# Fitting a minibinder to galactoside O-acetyltransferase

A tryptophan sits midway along a greasy stretch of helix in bacterial galactoside O-acetyltransferase, with phenylalanines, leucines and another tryptophan nearby. This enzyme is our target, and the binder is an 81-residue, three-helix protein. Every structure here is computed rather than measured, as is every verdict on whether binding rises, falls or holds.

Target sequence: MKRWARNAFFPAWRVHLLRWCGYRIGRDVYIADDILIAEELEDKGNLTIGDRVSMAPRVTLVLSSHPNESRIRDFAPVKRAPIVIEPDVWLGAGVVVLPGVTIGRGAVVGANSVVTQDVPPLHVVAGQPARTIRVLTPPTGWS

Starting binder: GEEEELEELLEELAELFKLMARFMNKAGFSNKQVKEFIDEFLEAAERVIKEVDGDEEEINEKMMAEFDKIAAKYRAEVAAQ

Structure prediction before any mutation:
């Protein structure tokens, strides 16, 4: 029971509840523990997660952020923009994705990376900020 | 035994309810609405668990269907506010 609950029950419920909240989430998505979506209510339509995306624990998706009472609020740019995670993407544990980023199909993001700009399909990126470390070569006929 | 299995089930349900409350608040439900929802869902979850003979996937599907039925009622209440 306990192993089933952690490995199947709660990941499935996370996806179900996120869909119910209005996020666009594809089929066969896996979302591990402690996903954080930093947003305002009006940001609900700004997150798309494609089919077969896999998210390890502690992934953070930042749709918007605000300096609040910090005095830099008068001159710091506030960014609010959609995040698109295309199908077959694999996000490592502790990955942070910033507003406006599209992560291309089949890309891999190494653990604890901060993704500040788009990631092309099949690229493996890592670091803070994330940079390409290699490009995957799919087998013939893969689509 | 049976008491240990029940305690594990109750712990798992409690974690599910925390997850539900978090996302219901995110969807704009008040804490009062969340409490009322969870009370109603607990009754439904108890029925599902009694019906299912150990098939985890079937348990999930039936519990999600019960969630959706109850949520439709509370979604209408939020829209009326």
């Amino acid at each position: 029971m306990k192993r089933w609950a952690r490995n199947a029950f709660f990941p499935a419920w996370r996806v179900h509840l996120l869909r119910w909240c209005g996020y666009r989430i594809g089929r066969d998505v896996y979302i591990a523990d402690d996903i954080l979506i930093a947003e305002e209510l009006e940001d609900k339509g700004n997150l798309t997660i494609g089919d077969r995306v896999s998210m390890a624990p502690r992934v953070t998706l930042v749709l918007s952020s605000h300096p609040n009472e910090s005095r830099i609020r008068d001159f710091a740019p506030v960014k609010r923009a959609p995040i698109v995670i295309e199908p077959d993407v694999w996000l490592g544990a502790g990955v942070v994705v910033l507003p406006g980023v599209t992560i291309g199909r089949g890309a891999v993001v190494g653990a604890n990376s901060v993704v500040t700009q788009d990631v092309p399909p099949l690229h493996v990126v890592a670091g803070q900020p994330a940079r390409t470390i290699r490009v995957l070569t799919p087998p013939t006929g893969w689509s | 035994g049976e008491e240990e299995e029940l305690e594990e089930l109750l712990e798992e349900l409690a974690e599910l309810f925390k997850l539900m409350a978090r996302f219901m608040n995110k969807a704009g439900f008040s804490n009062k609405q969340v409490k009322e929802f969870i009370d109603e869902f607990l009754e439904a979850a108890e029925r599902v668990i009694k019906e299912v003979d150990g098939d985890e996937e079937e348990i999930n599907e039936k519990m999600m269907a019960e969630f959706d039925k109850i949520a439709a009622k509370y979604r209408a209440e939020v829209a009326a506010q």

That central tryptophan is the target's W13. Binder helices 1 and 3 initially flank it, covering target F9, F10, L17 and W20 as well. A script picks the mutations, all in the binder. Each mutant is built from, and compared with, the best design so far.

## E8->D, E57->R and F67->W

On the matter of E8->D, E57->R and F67->W, predicted binding suffers badly. Binder E8 and E57 only graze target M1 and W4, but F67, on helix 3, nestles among target W13, L17 and W20. A bulkier ring may not fit there, though the mutant has no reliable modelled placement in which to check.

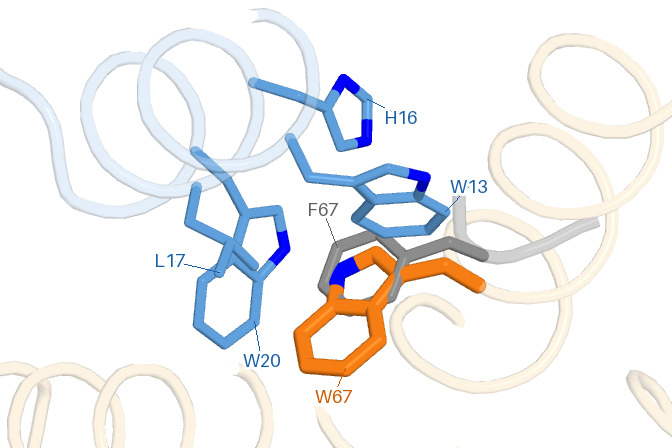
F67->W beside target W13, H16, L17 and W20, with the old side chain gray, the new one orange and target residues blue. The close-ups each come from a single predicted structure, whose polar contacts are dashed; the discussion ignores those that don't recur across predictions.

## M24->W and F67->Y

Pairing M24->W with F67->Y renders the binder far less potent at binding the target, by prediction. Both original side chains lean on target W20, and the mutant finds no convincing position. Tryptophan is larger and stiffer than methionine, while tyrosine brings a hydroxyl into greasy surroundings. Either could be the trouble.

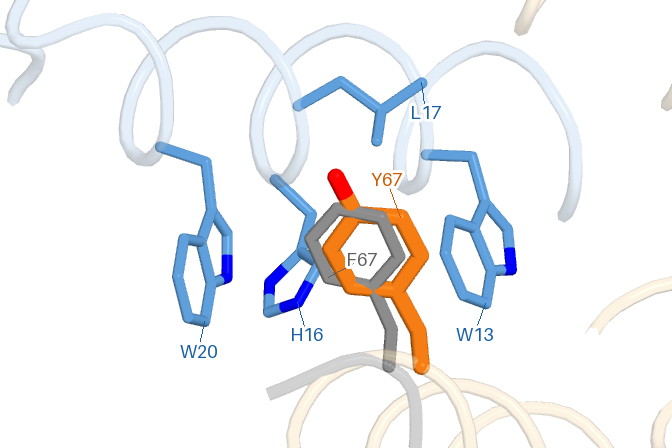
F67->Y with target W13, H16, L17 and W20.

## E8->D, E15->L and E57->L

The thing to know about E8->D, E15->L and E57->L is that together they greatly weaken the predicted interaction. Of the three original residues, only E15 on helix 1 has a firm contact, with target F10. Leucine might seem a natural neighbour for that ring, yet no dependable complex emerges, and the old contacts don't explain why.

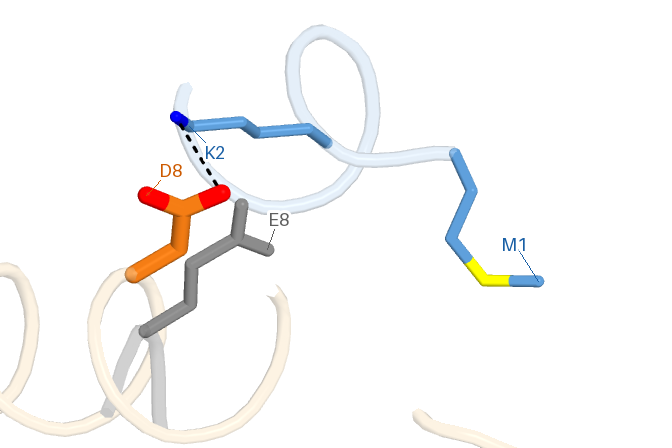
E8->D near target M1 and K2.

## F23->I and N60->M

Within the binder, the F23->I and N60->M changes sharply decrease computed affinity. F23, on helix 1, covers target L17, L18 and C21. N60, on helix 3, lies against target W4 and F9 and hydrogen bonds to W13. Isoleucine has less reach and methionine cannot offer the same polar partner, which may be why the binder's placement becomes uncertain.

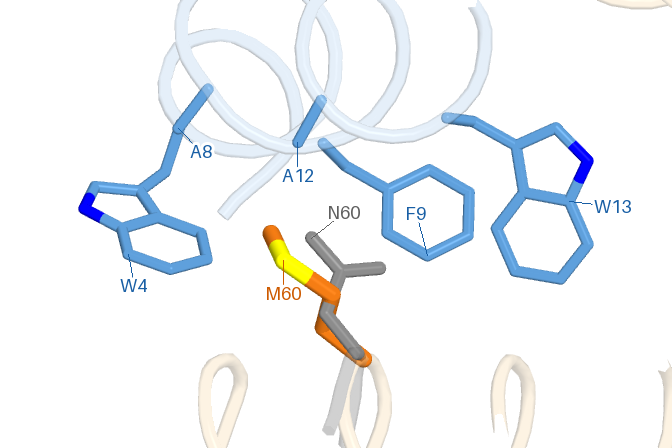
N60->M among target W4, A8, F9, A12 and W13.

## E12->K and E15->V

Introducing E12->K and E15->V is expected to leave binding roughly intact. Binder position 12 trades target M1 and A5 for F10 and a salt bridge to D33. V15 gives up target F10 and only brushes I35, while binder E8 picks up F10. The gains and losses appear to cancel, and the starting design stays.

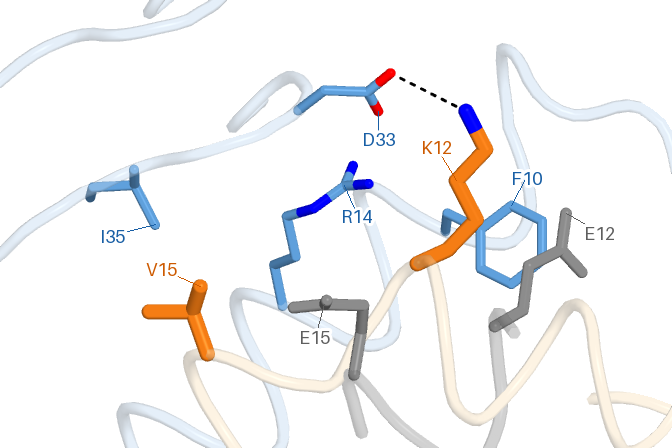
E12->K and E15->V near target F10, R14, D33 and I35, with the old binder laid onto the new pose.

## E15->L and L16->F

For the E15->L and L16->F variant, the predicted strength of binding shrinks. Binder L16 touches target F9 and W13, whereas the phenylalanine meets F10, W13 and L17 as the binder shifts. Binder F23 gains target I37, but L15 holds nothing consistently and F67 loses target L17. The larger ring may be displacing useful packing.

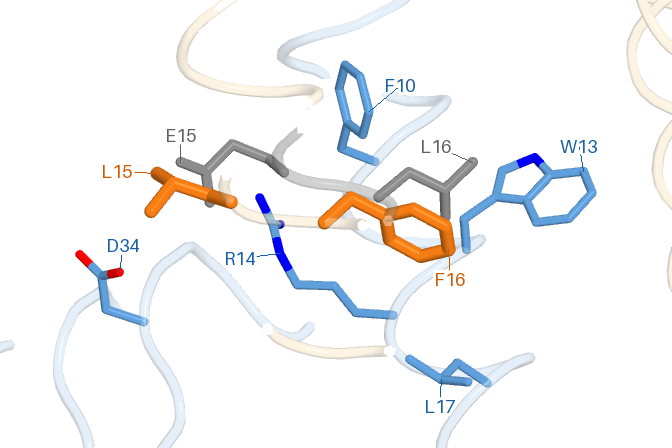
L16->F and E15->L near target F10, W13, R14, L17 and D34, with the old binder overlaid on the new pose.

## N60->D, M63->L and M64->I

With N60->D, M63->L and M64->I, modelled binding suffers severely. All three original residues sit on helix 3 and touch target W13, with M63 also reaching F9 and M64 reaching A12 and H16. The mutant has no trustworthy placement. Burying a charge among aromatic rings is one plausible cost, and replacing flexible methionines with branched side chains is another.

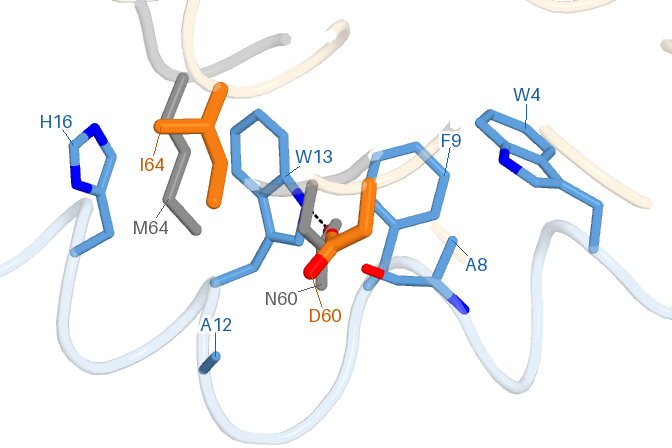
N60->D and M64->I with target W4, A8, F9, A12, W13 and H16.

## R22->K, M64->F and I70->L

The combination of R22->K, M64->F and I70->L renders the binder less potent in the prediction. Binder R22 hydrogen bonds to the backbone of target I35, in a loop, and the shorter lysine might miss it. M64 faces target A12, W13 and H16, while I70 has no lasting contact. With the new complex poorly defined, blame can't be assigned.

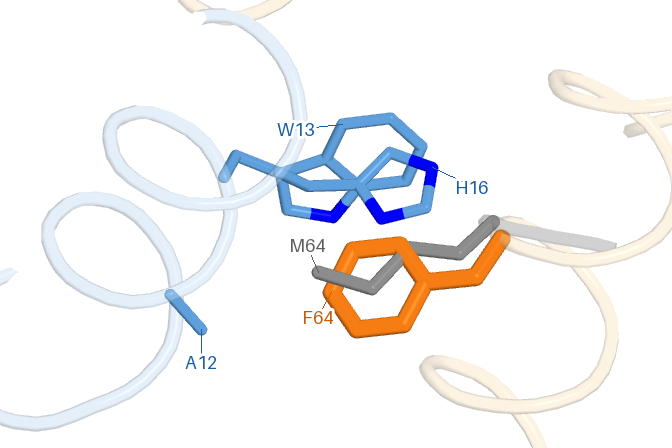
M64->F beside target A12, W13 and H16.

## R22->E and F67->W

Taken together, R22->E and F67->W greatly weaken the computed interaction. Glutamate cannot donate arginine's hydrogen bond to the backbone of target I35, and the binder again fails to settle. Every mutant that enlarges F67 has fared badly, suggesting a snug fit among target W13, L17 and W20, although none changes F67 alone.

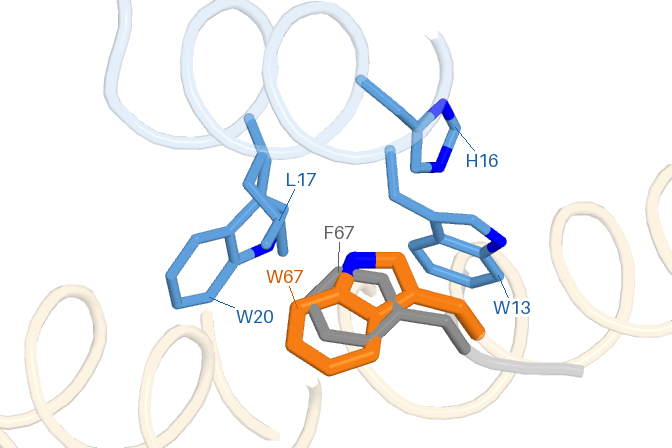
F67->W against target W13, H16, L17 and W20.

## F23->I and E56->V

Within the binder, F23->I plus E56->V decreases predicted affinity. E56, on helix 3, rests against target W4, and F23 spans target L17, L18 and C21. No credible arrangement replaces those contacts. Both mutants carrying I23 lose ground, hinting that this patch prefers a broad ring.

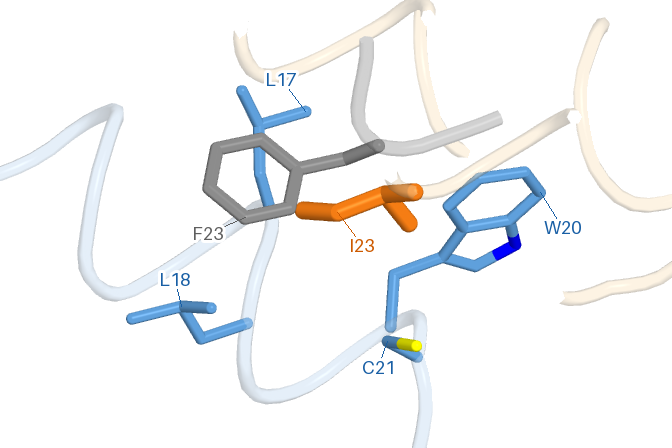
F23->I near target L17, L18, W20 and C21.

## A27->E, E56->Q and M64->F

Introducing A27->E, E56->Q and M64->F is predicted to raise binding. The binder shifts, and E27 keeps the alanine's contact with target W20 while adding a salt bridge to K44. Q56 leaves target W4 for A5 and F9, hydrogen bonding to the A5 backbone, where an amide can donate as a carboxylate cannot. F64 keeps methionine's neighbours, target A12, W13 and H16.

Elsewhere, binder L9 meets target R6 and E15 pairs with target R14, while N60 loses its hydrogen bond to target W13. M64->F also appeared in a losing mutant, so credit belongs to the set. This becomes the best design so far.

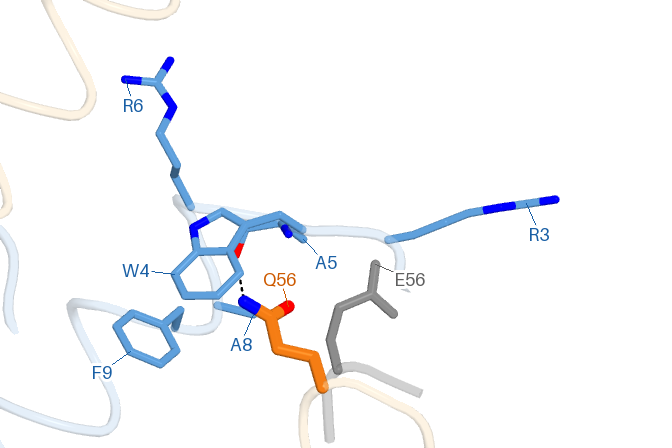
E56->Q with target R3, W4, A5, R6, A8 and F9.

## E15->L, Q56->M and N60->T

For the E15->L, Q56->M and N60->T variant, expected binding strength shrinks dramatically. Binder E15 had been bridging to target R14 and hydrogen bonding to the D34 backbone, and leucine does neither. M56 gives up the bond to target A5 and touches M1 and W4 instead, while T60 stays on F9. The binder moves and gains greasy contacts, but these apparently cannot replace the polar ones.

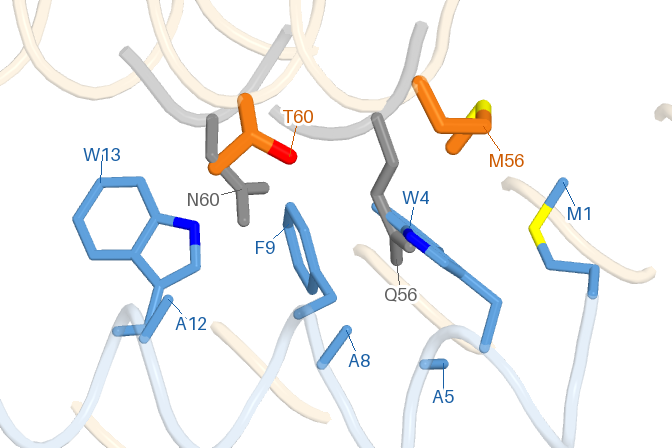
Q56->M and N60->T among target M1, W4, A5, A8, F9, A12 and W13.

## E27->A, Q56->E and F64->I

On the matter of E27->A, Q56->E and F64->I, computed binding suffers heavily, and the binder has no clear resting place. Two reversions remove the side chains that bonded to target K44 and the A5 backbone. Isoleucine, now in its second losing mutant at binder position 64, may cover target A12, W13 and H16 less well than methionine or phenylalanine.

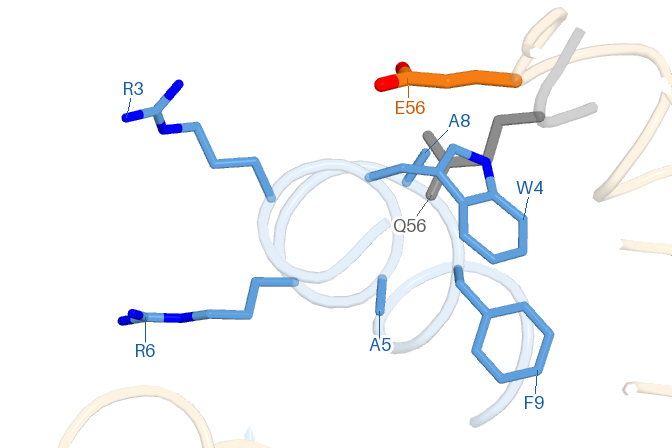
Q56->E beside target R3, W4, A5, R6, A8 and F9.

## E5->L and E12->A

Combining E5->L with E12->A renders the binder more potent, according to the prediction. On helix 1, E5 only skims target R6, whereas L5 rests on M1. A12 keeps contact with target F10, and its backbone accepts a hydrogen bond from target R14.

The small alanine may let the helix settle closer. As the binder shifts, its L16 gains target R14, L17 and L18, though E15 loses its salt bridge to R14. Both mutations carry forward.

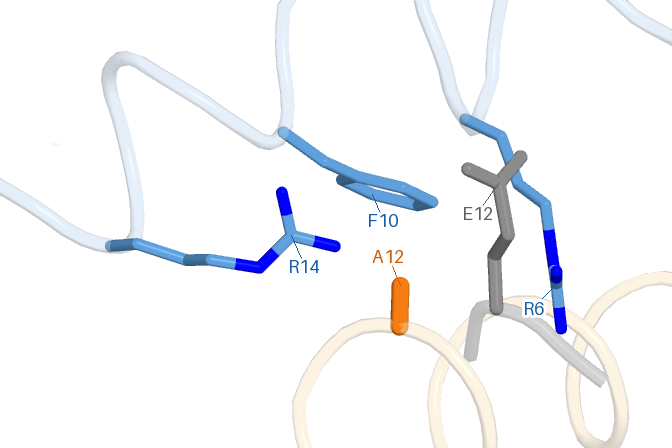
E12->A near target R6, F10 and R14.

## L13->R, F23->H and R75->Y

The thing to know about L13->R, F23->H and R75->Y is that they greatly weaken the modelled interaction. Binder L13 lightly touches target W13, R14 and L17, and arginine, a poor match for this mostly greasy strip, loses that foothold. H23 keeps target W20 and C21 but drops K44, while Y75 stays on W20. The bond from binder A12 to target R14 disappears too, and restoring E15's salt bridge evidently doesn't compensate.

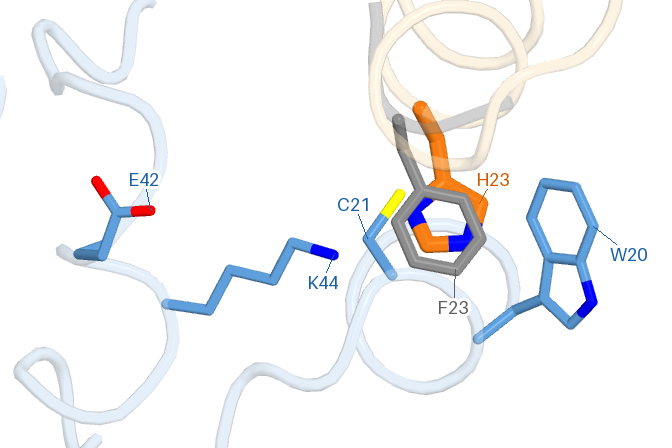
F23->H with target W20, C21, E42 and K44.

## L9->I and M63->G

Within the binder, the L9->I and M63->G changes increase predicted affinity. I9 retains leucine's contact with target F10, while G63 all but lets go of target W13. Meanwhile binder L13 settles against target F10 and W13, and F17 reaches target L17, although L5 leaves target M1. Removing methionine may make room for closer packing around the tryptophan, but neither mutation is tested alone. Both are kept.

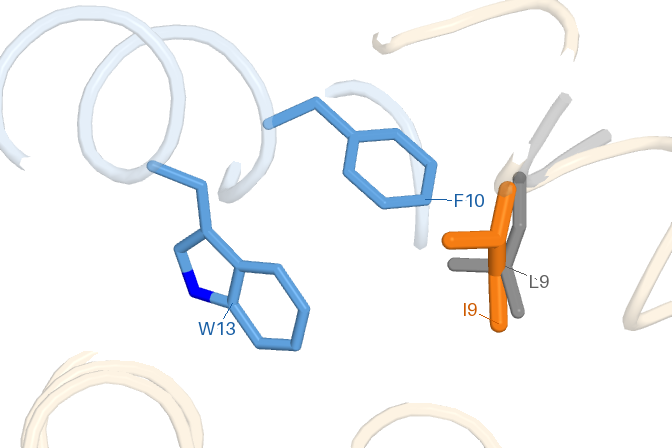
L9->I beside target F10 and W13.

## L10->Q and I59->F

Introducing L10->Q and I59->F is expected to lower binding substantially. Binder position 10 stays off the target either way. On helix 3, I59 touches target F9, and phenylalanine extends to W4 and W13. However, binder I9 loses target F10, A12 loses its bond to R14, and F17 loses L17. The ring may pry helix 1 away, or glutamine may disturb the binder's own packing.

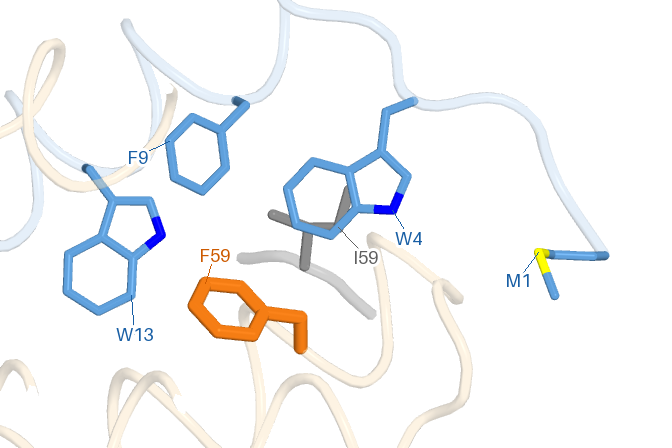
I59->F among target M1, W4, F9 and W13.

## What this target wants

The best design overall is the L9->I and M63->G mutant, which also carries E5->L, E12->A, A27->E, E56->Q and M64->F. Its modelled interface is confident, and it is predicted to bind far better than the start.

Final binder: GEEELLEEILEALAELFKLMARFMNKEGFSNKQVKEFIDEFLEAAERVIKEVDGDQEEINEKGFAEFDKIAAKYRAEVAAQ

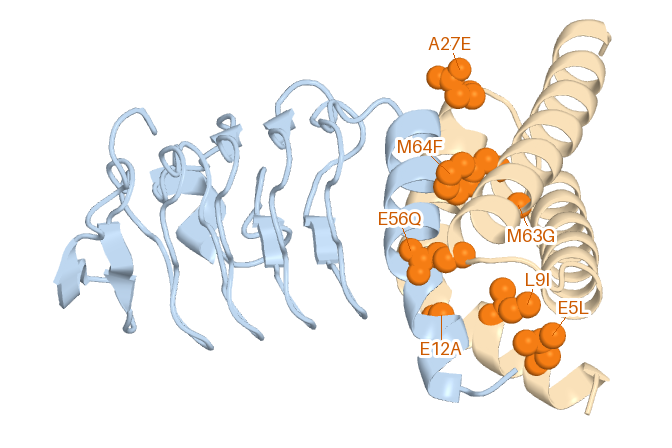
The final complex, with the target pale blue, the binder pale orange and side chains that differ from the start as orange spheres.

The predictions favor hydrophobic cover along the target's helix. Binder I9, L13, I49 and I59 gather around target F9 and F10, while L13, F41, A45, I49 and F64 surround W13. Binder L16, F17, L19 and M20 cover target L17 and L18, and M20, F23, M24, F37 and F67 enclose W20. Phenylalanine appears to suit binder positions 23, 64 and 67, and small residues appear to suit 12 and 63.

They also favor a few well-placed polar groups. Binder E8 pairs with target R6, the A12 backbone with R14, Q56 with the A8 backbone and D68 with H16, and N60 again bonds to W13. E27's salt bridge is absent from the final model, so it may be dispensable.

Since the mutations always come in groups, the cautions are inferences. The predictions disfavor larger rings at binder positions 59 and 67, isoleucine at 23 or 64, leucine at 15, arginine at 13, and replacing N60 or Q56. Above all, they disfavor extra bulk that gains a contact in one place while loosening the fit along the target's helix.